Client: The target is L-carnitine dehydrogenase from Pseudomonas: MNNLLMTFETPIIEDWIDYNGHLRDAFYFLLFSYATDALMDKIGLDEKSRAISGHTLYTLEAHINYLLEAKLDDVVQVRTQLIDRDYKRLHIVHHLYRPEASQLLAASEQLLMNIDQRAGRSAPFAAQSEQQVNDLYNLHQGLARPEWCSRKIQIRK

The starting binder is a nanobody, numbered sequentially: EVQLVESGGGQVETGGSLRLSCQASGSTSSIVLMAWFRQRPGKEREFVATIIHSNGITTYGSSVKGRFTISRDNAKSTVYLQMNSLKPEDTAVYYCYAGAYYGNSWGQGTQVTVSS

Folding the sequences together gives this model.
């Protein structure tokens, strides 16, 4: 995962633990949500830039595969891969790792949309963001597609 | 590349306070988070505190929550660790850490010694 963006890192804290002593399923998504904030900073949607452009990034769809548990005080890291994009959308995967053991804990495939908040609708990326998105895409397009992309929820026989 | 320099370590009595500083230089725009880790004698390095660049959210290891506070001064590219109510078990080498989009950086470490 050397070319993937490191977008979040945290110890697992007590507030996120379920009755089994494991990271509760909803809080996996919280970590991915925080990782999206760092992605926004990377692609020209930081706080200052959003104030100028009026643009932001909304999550439209998300799918999560939960693979391994995380426990109190585990240090976990999110690495983000840009799978595809167009003039207003991103297709990404956030990967949650326990980096000490090189273990993948979860992966979330997401569709994100650039929104003009002043107009209340989707809009093309502003020029700065478009450039940053294209640079990231050029870096990531040669990487293997994650196993967890395009998975259907089903009982496999 | 990000370079990190810690300062503020030293010796203090039980119940006392110290403030550590860590100044970042180099490619600081690539920083996603800054953190403090520590390595106590005979123990593995453990997480102490983090502050996230994008949203300012802080998290703390369970052994220091309520006693330590991480903060930042973005204009100086500096983070601080305020350590209050120090105990002998807080004796460790404290390391500054920066997580960045394409790598991480560690400081050289600063010794904190809490005497009984």
């Amino acid at each position: 995962m050397n070319n993937l963006l490191m977008t979040f890192e945290t110890p697992i804290i007590e507030d996120w633990i379920d009755y089994n002593g494991h990271l509760r399923d909803a809080f996996y998504f919280l970590l991915f949500s925080y990782a999206t904030d760092a992605l926004m900073d990377k692609i020209g949607l930081d706080e200052k830039s959003r104030a100028i452009s009026g643009h932001t990034l909304y999550t439209l769809e998300a799918h999560i595969n939960y693979l391994l548990e995380a426990k109190l005080d585990d240090v976990v890291q999110v690495r983000t891969q840009l799978i595809d994009r167009d003039y207003k959308r991103l297709h990404i995967v956030h990967h949650l790792y326990r980096p000490e053991a090189s273990q993948l804990l979860a992966a979330s495939e997401q569709l994100l949309m650039n929104i003009d908040q002043r107009a209340g609708r989707s809009a093309p990326f502003a020029a700065q963001s478009e450039q940053q998105v294209n640079d990231l895409y050029n870096l990531h397009q040669g990487l293997a597609r994650p196993e967890w992309c395009s998975r259907k929820i089903q009982i496999r026989k | 590349e990000v370079q990190l320099v810690e300062s503020g370590g030293g010796q203090v009595e039980t119940g006392g306070s110290l403030r550590l500083s860590c100044q970042a230089s180099g490619s600081t725009s690539s920083i996603v988070l800054m953190a403090w880790f520590r390595q106590r004698p005979g123990k593995e390095r453990e997480f102490v505190a983090t502050i996230i660049h994008s949203n300012g959210i802080t998290t703390y290891g369970s052994s220091v929550k309520g006693r330590f506070t991480i903060s930042r001064d973005n204009a100086k590219s500096t983070v601080y660790l305020q350590m209050n109510s120090l105990k002998p078990e807080d004796t460790a080498v404290y390391y500054c850490y920066a997580g960045a989009y394409y790598g991480n950086s560690w400081g050289q470490g600063t010794q904190v010694t809490v005497s009984s």

Where does it sit?

Consultant: Along the target's strand from Leu5 to Pro11, and against helical residues including Tyr34, Asp37, Ala38 and Lys42. All structures and outcomes here are computed, so they predict binding without measuring it.

Client: Take Tyr101Trp/Asn104Ser, in CDR3. Tyr101 packs on target Leu5, Ala38 and Lys42, hydrogen-bonds to the backbone of the latter two, and pairs backbones with Met6. Asn104 has no steady contact.

Consultant: The modelled interface is essentially unchanged, so the start remains the current lead. Trp101 keeps the packing and pairing but loses the bonds to Ala38 and Lys42. Its larger ring may compensate.

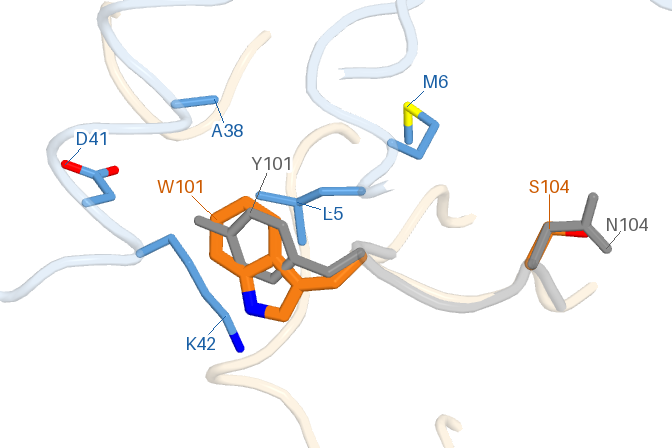
Tyr101Trp/Asn104Ser near target Leu5, Met6, Ala38 and Lys42, with old side chains gray, new ones orange and target residues blue. Dashes in these pictures mark polar contacts in a single prediction; only those that persist from model to model count as bonds in the text.

Client: What about Ser54Arg/Tyr102Thr? Ser54, in CDR2, rests against target Asp37, and Tyr102 against Leu5 and Leu139.

Consultant: The calculation strongly disfavors it and finds no reliable pose. Threonine may be too short to cover those leucines, or arginine too large for its place.

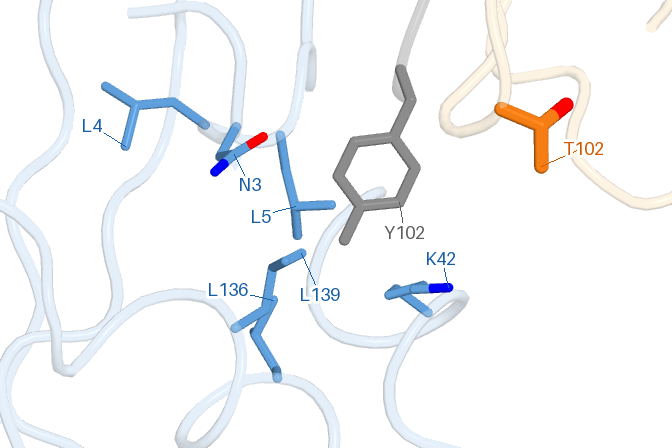
Tyr102Thr laid onto the earlier pose, beside target Leu5 and Leu139.

Client: And Ala100Leu/Tyr102Phe? Ala100 grazes target Met6, while Tyr102 lies on those leucines.

Consultant: The modelled interface improves greatly, making this the current lead. Leu100 still only grazes Met6, and Phe102 adds target Asn3 to the leucines. Greater hydrophobicity may suit this patch, but neither substitution can be credited alone.

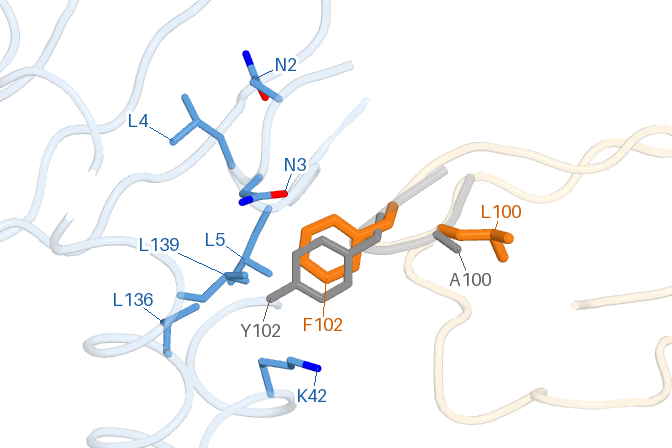
Ala100Leu/Tyr102Phe near target Asn3, Leu5 and Leu139.

Client: How does Ile52Glu/Phe102Tyr fare? Ile52, in CDR2, packs on target Phe8 and Tyr34, and Phe102 on Asn3, Leu5 and Leu139.

Consultant: It is heavily disfavored, with no dependable pose. Since the start accommodates Tyr102, the likelier cause is glutamate's charge against aromatic rings.

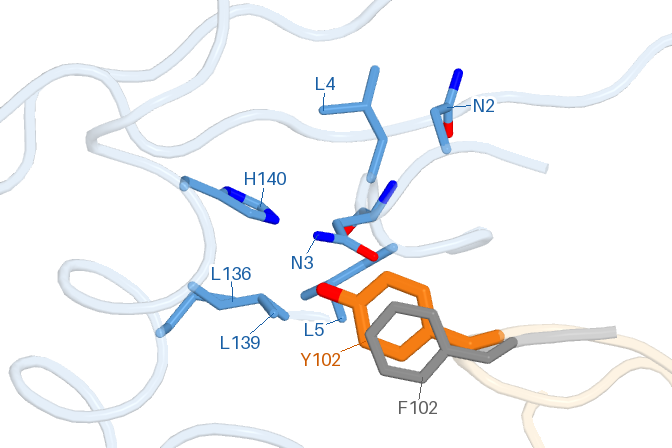
Phe102Tyr laid onto the earlier pose, near target Asn3, Leu5 and Leu139.

Client: What of Thr28Ile/Ser54Ala/Asn104Ser? Ser54 touches target Asp37; Thr28, in CDR1, and Asn104 have no lasting partner.

Consultant: The calculation favors it, and it becomes the current lead. Ala54 still meets Asp37, the other two stay uninvolved, and the binder's framework Phe47 gains packing on target Thr10 and Val75. The binder may settle differently, though the responsible substitution is unclear.

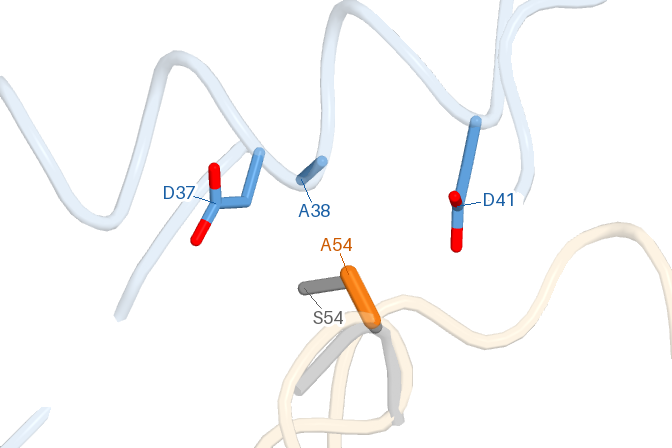
Ser54Ala beside target Asp37, Ala38 and Asp41.

Client: And Leu33Asn/His53Lys? Leu33, in CDR1, packs on target Phe8 and Glu9, and His53 brushes Asp41.

Consultant: The modelled interface improves, and both substitutions join the current lead. Asn33 only skims target Met6 and Glu9, and Lys53 has no steady partner. Binder Thr59 gains target Pro11, while Phe47 loses target Thr10 and Ile52 loses target Tyr34. Contacts explain little here; lysine's charge may suit the acidic surroundings.

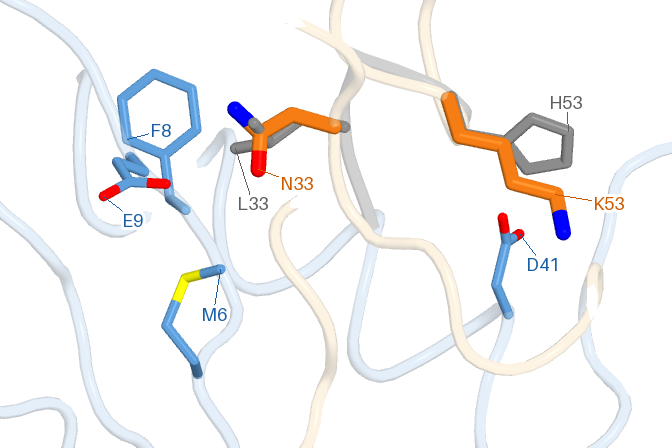
Leu33Asn/His53Lys near target Met6, Phe8, Glu9 and Asp41.

Client: Consider Asn33Ala/Ile57Leu. Asn33 skims target Met6 and Glu9; Ile57, in CDR2, leans on Tyr34.

Consultant: The prediction hardly moves, and the current lead stays. Ala33 loses steady contact, while Leu57 reaches target Phe8 as well as Tyr34. Asparagine's light touch seems dispensable, and leucine a reasonable stand-in.

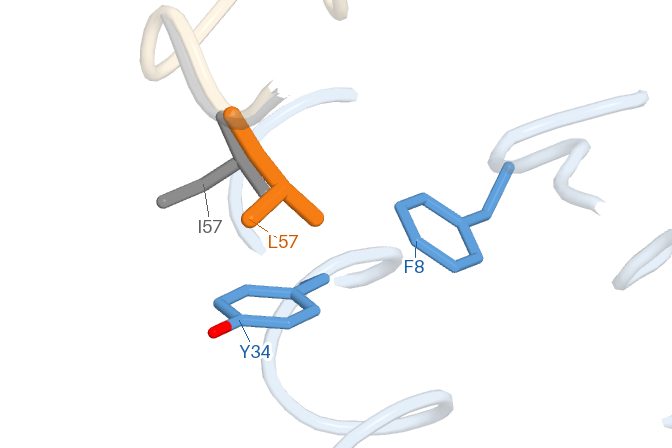
Ile57Leu beside target Phe8 and Tyr34.

Client: What happens with Val32Tyr/Asn33His? Val32 packs on target Met6 and Thr7, next to the lightly engaged Asn33.

Consultant: The modelled interface deteriorates sharply. Tyr32 adds target Phe8 and His33 packs on Glu9, but the binder's framework loses contacts with target Leu72, Asp73 and Val75. Bulk against the strand may tilt the binder away.

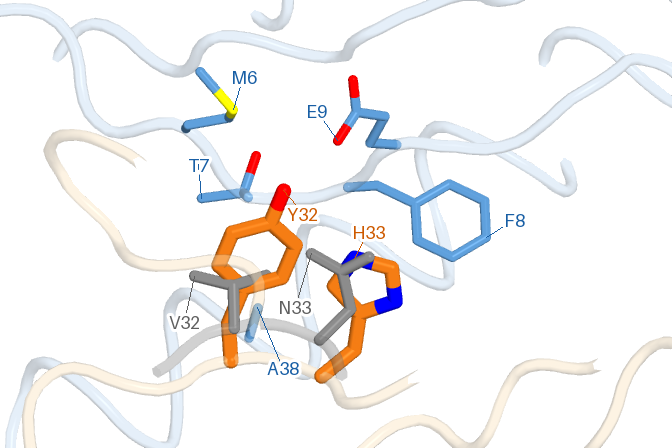
Val32Tyr/Asn33His along target Met6, Thr7, Phe8 and Glu9.

Client: And Thr50Ser/Thr59Arg/Gly99His? In CDR2, Thr50 grazes target Glu9 and Pro11, while Thr59 hydrogen-bonds to Thr10 and packs on Pro11, Ile13 and Trp16. Gly99, in CDR3, brushes Met6 and Glu9.

Consultant: This design is strongly disfavored. Ser50 loses contact, and Arg59 gives up target Thr10 and Pro11 while reaching Tyr34. His99 bonds to the target's Met6 backbone and packs along the strand, yet framework packing on target Leu72 and Val75 disappears. The larger residues probably disturb a close fit.

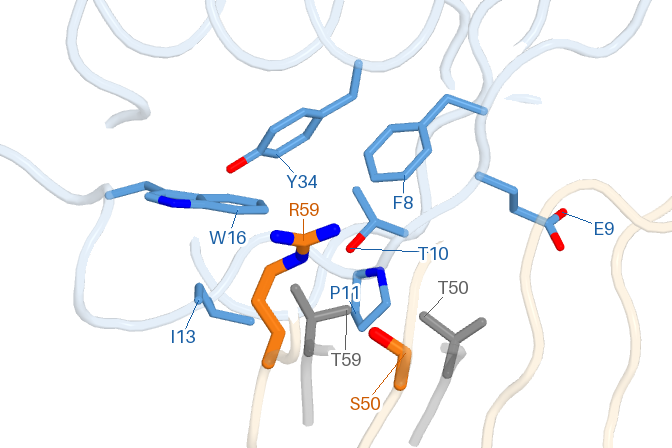
Thr50Ser/Thr59Arg near target Thr10, Pro11, Ile13, Trp16 and Tyr34.

Client: How about Tyr101Ile/Phe102Trp? Tyr101 bridges the target's strand to Ala38 and Lys42; Phe102 covers Asn3, Leu5 and Leu139.

Consultant: A large deterioration is predicted. Ile101 keeps target Leu5, Lys42 and the Met6 pairing, but loses Ala38 and the hydrogen bonds to the helix. Trp102 adds target Leu4. Isoleucine may lack an aromatic ring's reach, though tryptophan's bulk could also hurt.

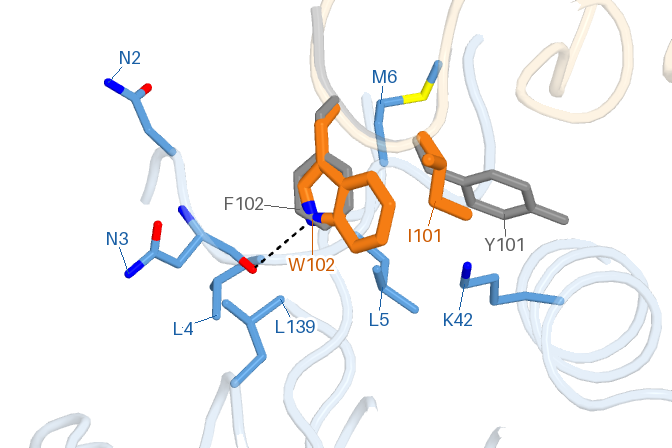
Tyr101Ile/Phe102Trp near target Leu4, Leu5, Met6, Lys42 and Leu139.

Client: What about Ile28Thr/Asn33Leu? Ile28 has no steady contact, and Asn33 skims target Met6 and Glu9.

Consultant: The calculation disfavors these reversions. Thr28 stays uninvolved and Leu33 regains target Phe8 and Glu9, but binder Thr59 loses target Pro11, and framework Ser62 loses target Leu72. Together with the alanine and histidine designs, this suggests a small residue suits position 33.

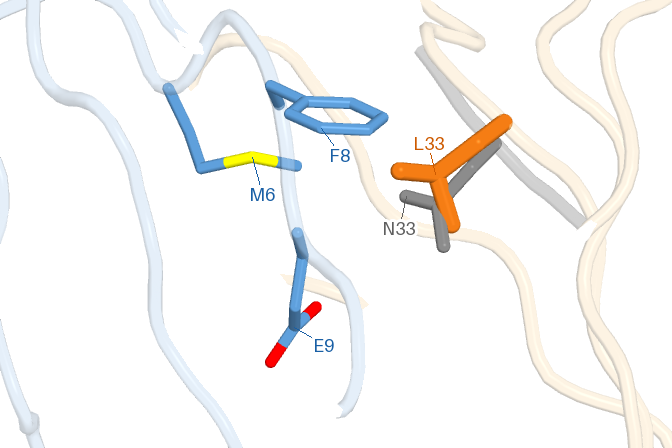
Asn33Leu beside target Met6, Phe8 and Glu9.

Client: And Phe102Tyr/Ser104Asp? Phe102 sits on target Asn3, Leu5 and Leu139; Ser104 has no regular partner.

Consultant: The modelled interface holds level, leaving the current lead in place. Tyr102 trades target Leu139 for Leu4 and a hydrogen bond to His140, while Asp104 stays uninvolved. Either ring seems acceptable, which points further to Glu52 in the earlier loss of pose and suggests Leu100 contributed to the earlier gain.

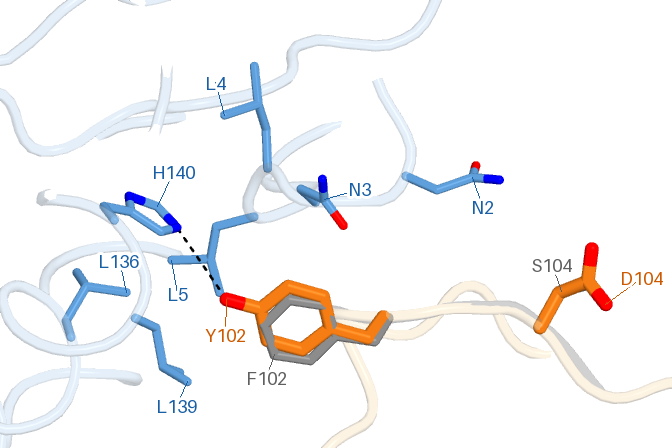
Phe102Tyr/Ser104Asp near target Leu4, Leu5, Leu139 and His140.

Client: Take Ile57Trp/Thr59Leu/Gly99Ile. Ile57 packs on target Tyr34, Thr59 bonds to Thr10 amid Pro11, Ile13 and Trp16, and Gly99 brushes Met6 and Glu9.

Consultant: The modelled interface deteriorates. Trp57 hardly reaches Tyr34, Leu59 keeps only Trp16, and Ile99 packs on Met6 and Glu9. Binder Lys53 gains a salt bridge to target Asp41, but binder Asn55 loses its hydrogen bond to target Asp37. CDR2 may fit less well overall.

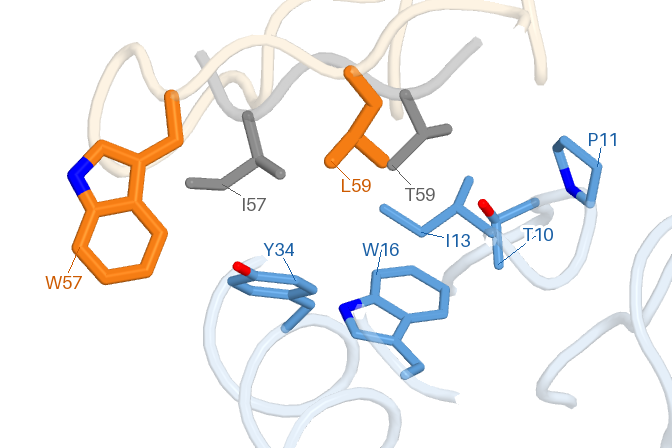
Ile57Trp/Thr59Leu near target Thr10, Pro11, Ile13, Trp16 and Tyr34.

Client: What of Ala54Pro/Ile57Ala/Thr59Ile? Ala54 touches target Asp37 and Ile57 touches Tyr34, while Thr59 bonds to Thr10 and packs nearby.

Consultant: It is disfavored by the calculation. Pro54 keeps Asp37, but Ala57 loses Tyr34. Ile59 preserves threonine's packing yet has no hydroxyl for Thr10, and binder Asn55 again loses its bond. Any of these losses could matter.

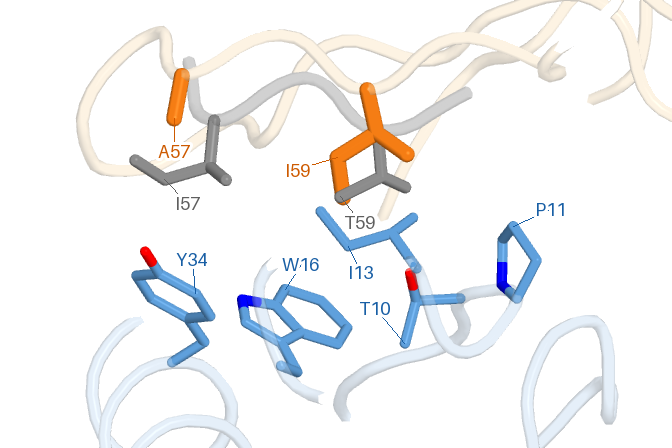
Ile57Ala/Thr59Ile near target Thr10, Pro11, Ile13, Trp16 and Tyr34.

Client: And Ala54His/Tyr101Met? Ala54 rests on target Asp37, and Tyr101 spans Leu5, Met6, Ala38 and Lys42.

Consultant: The modelled interface deteriorates here. His54 adds a hydrogen bond to target Asp41, but binder Asn55 loses its bond to Asp37. Like isoleucine, Met101 keeps the backbone pairing while losing target Ala38 and the bonds to the helix, consistent with a preference for a ring.

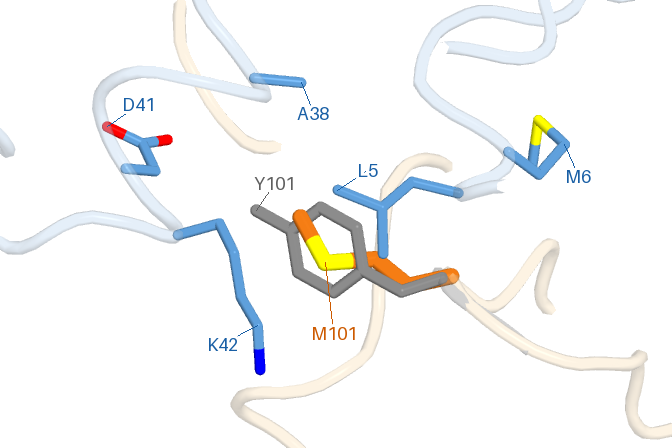
Tyr101Met beside target Leu5, Met6, Ala38 and Lys42.

Client: Which design comes out best overall?

Consultant: The one carrying Thr28Ile/Leu33Asn/His53Lys/Ser54Ala/Ala100Leu/Tyr102Phe/Asn104Ser. It has a confidently modelled interface and is greatly favored over the start: EVQLVESGGGQVETGGSLRLSCQASGSISSIVNMAWFRQRPGKEREFVATIIKANGITTYGSSVKGRFTISRDNAKSTVYLQMNSLKPEDTAVYYCYAGLYFGSSWGQGTQVTVSS

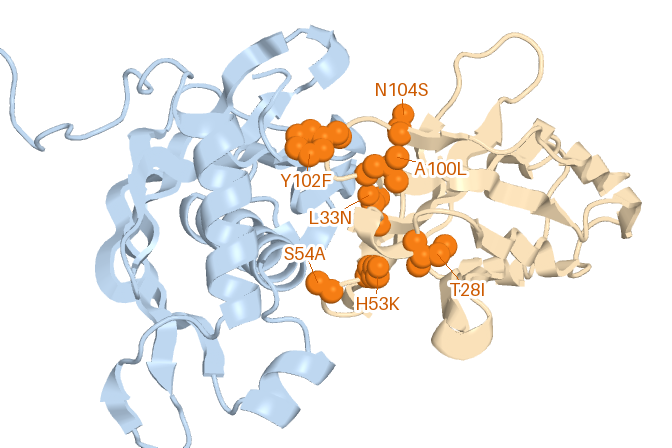
The final complex, target pale blue and binder pale orange, with side chains that differ from the start as orange spheres.

Client: So what does this target want from a binder?

Consultant: The predictions favor an aromatic residue at binder position 101, reaching target Ala38 while pairing backbones with Met6, and phenylalanine or tyrosine at 102 over target Leu5, with Leu100 alongside. In CDR2, they favor aliphatic residues at 52 and 57 against target Phe8 and Tyr34, a small residue at 54, Asn55 bonding to target Asp37, and Thr59 bonding to target Thr10.

The favored design also keeps Val32 on target Met6 and Thr7, and Tyr97 bonded to target Glu9. Its framework sets Phe47 on target Pro11 and Val75, Ser62 against target Asp73, and Lys65 in a salt bridge with target Asp15.

Because substitutions come in groups, individual roles remain inferences. Still, the predictions argue against charge at binder position 52, losing the ring at 101 or 102, replacing Thr59, and bulk at 32, 33 or 99, where added contacts along the target's strand come with losses elsewhere.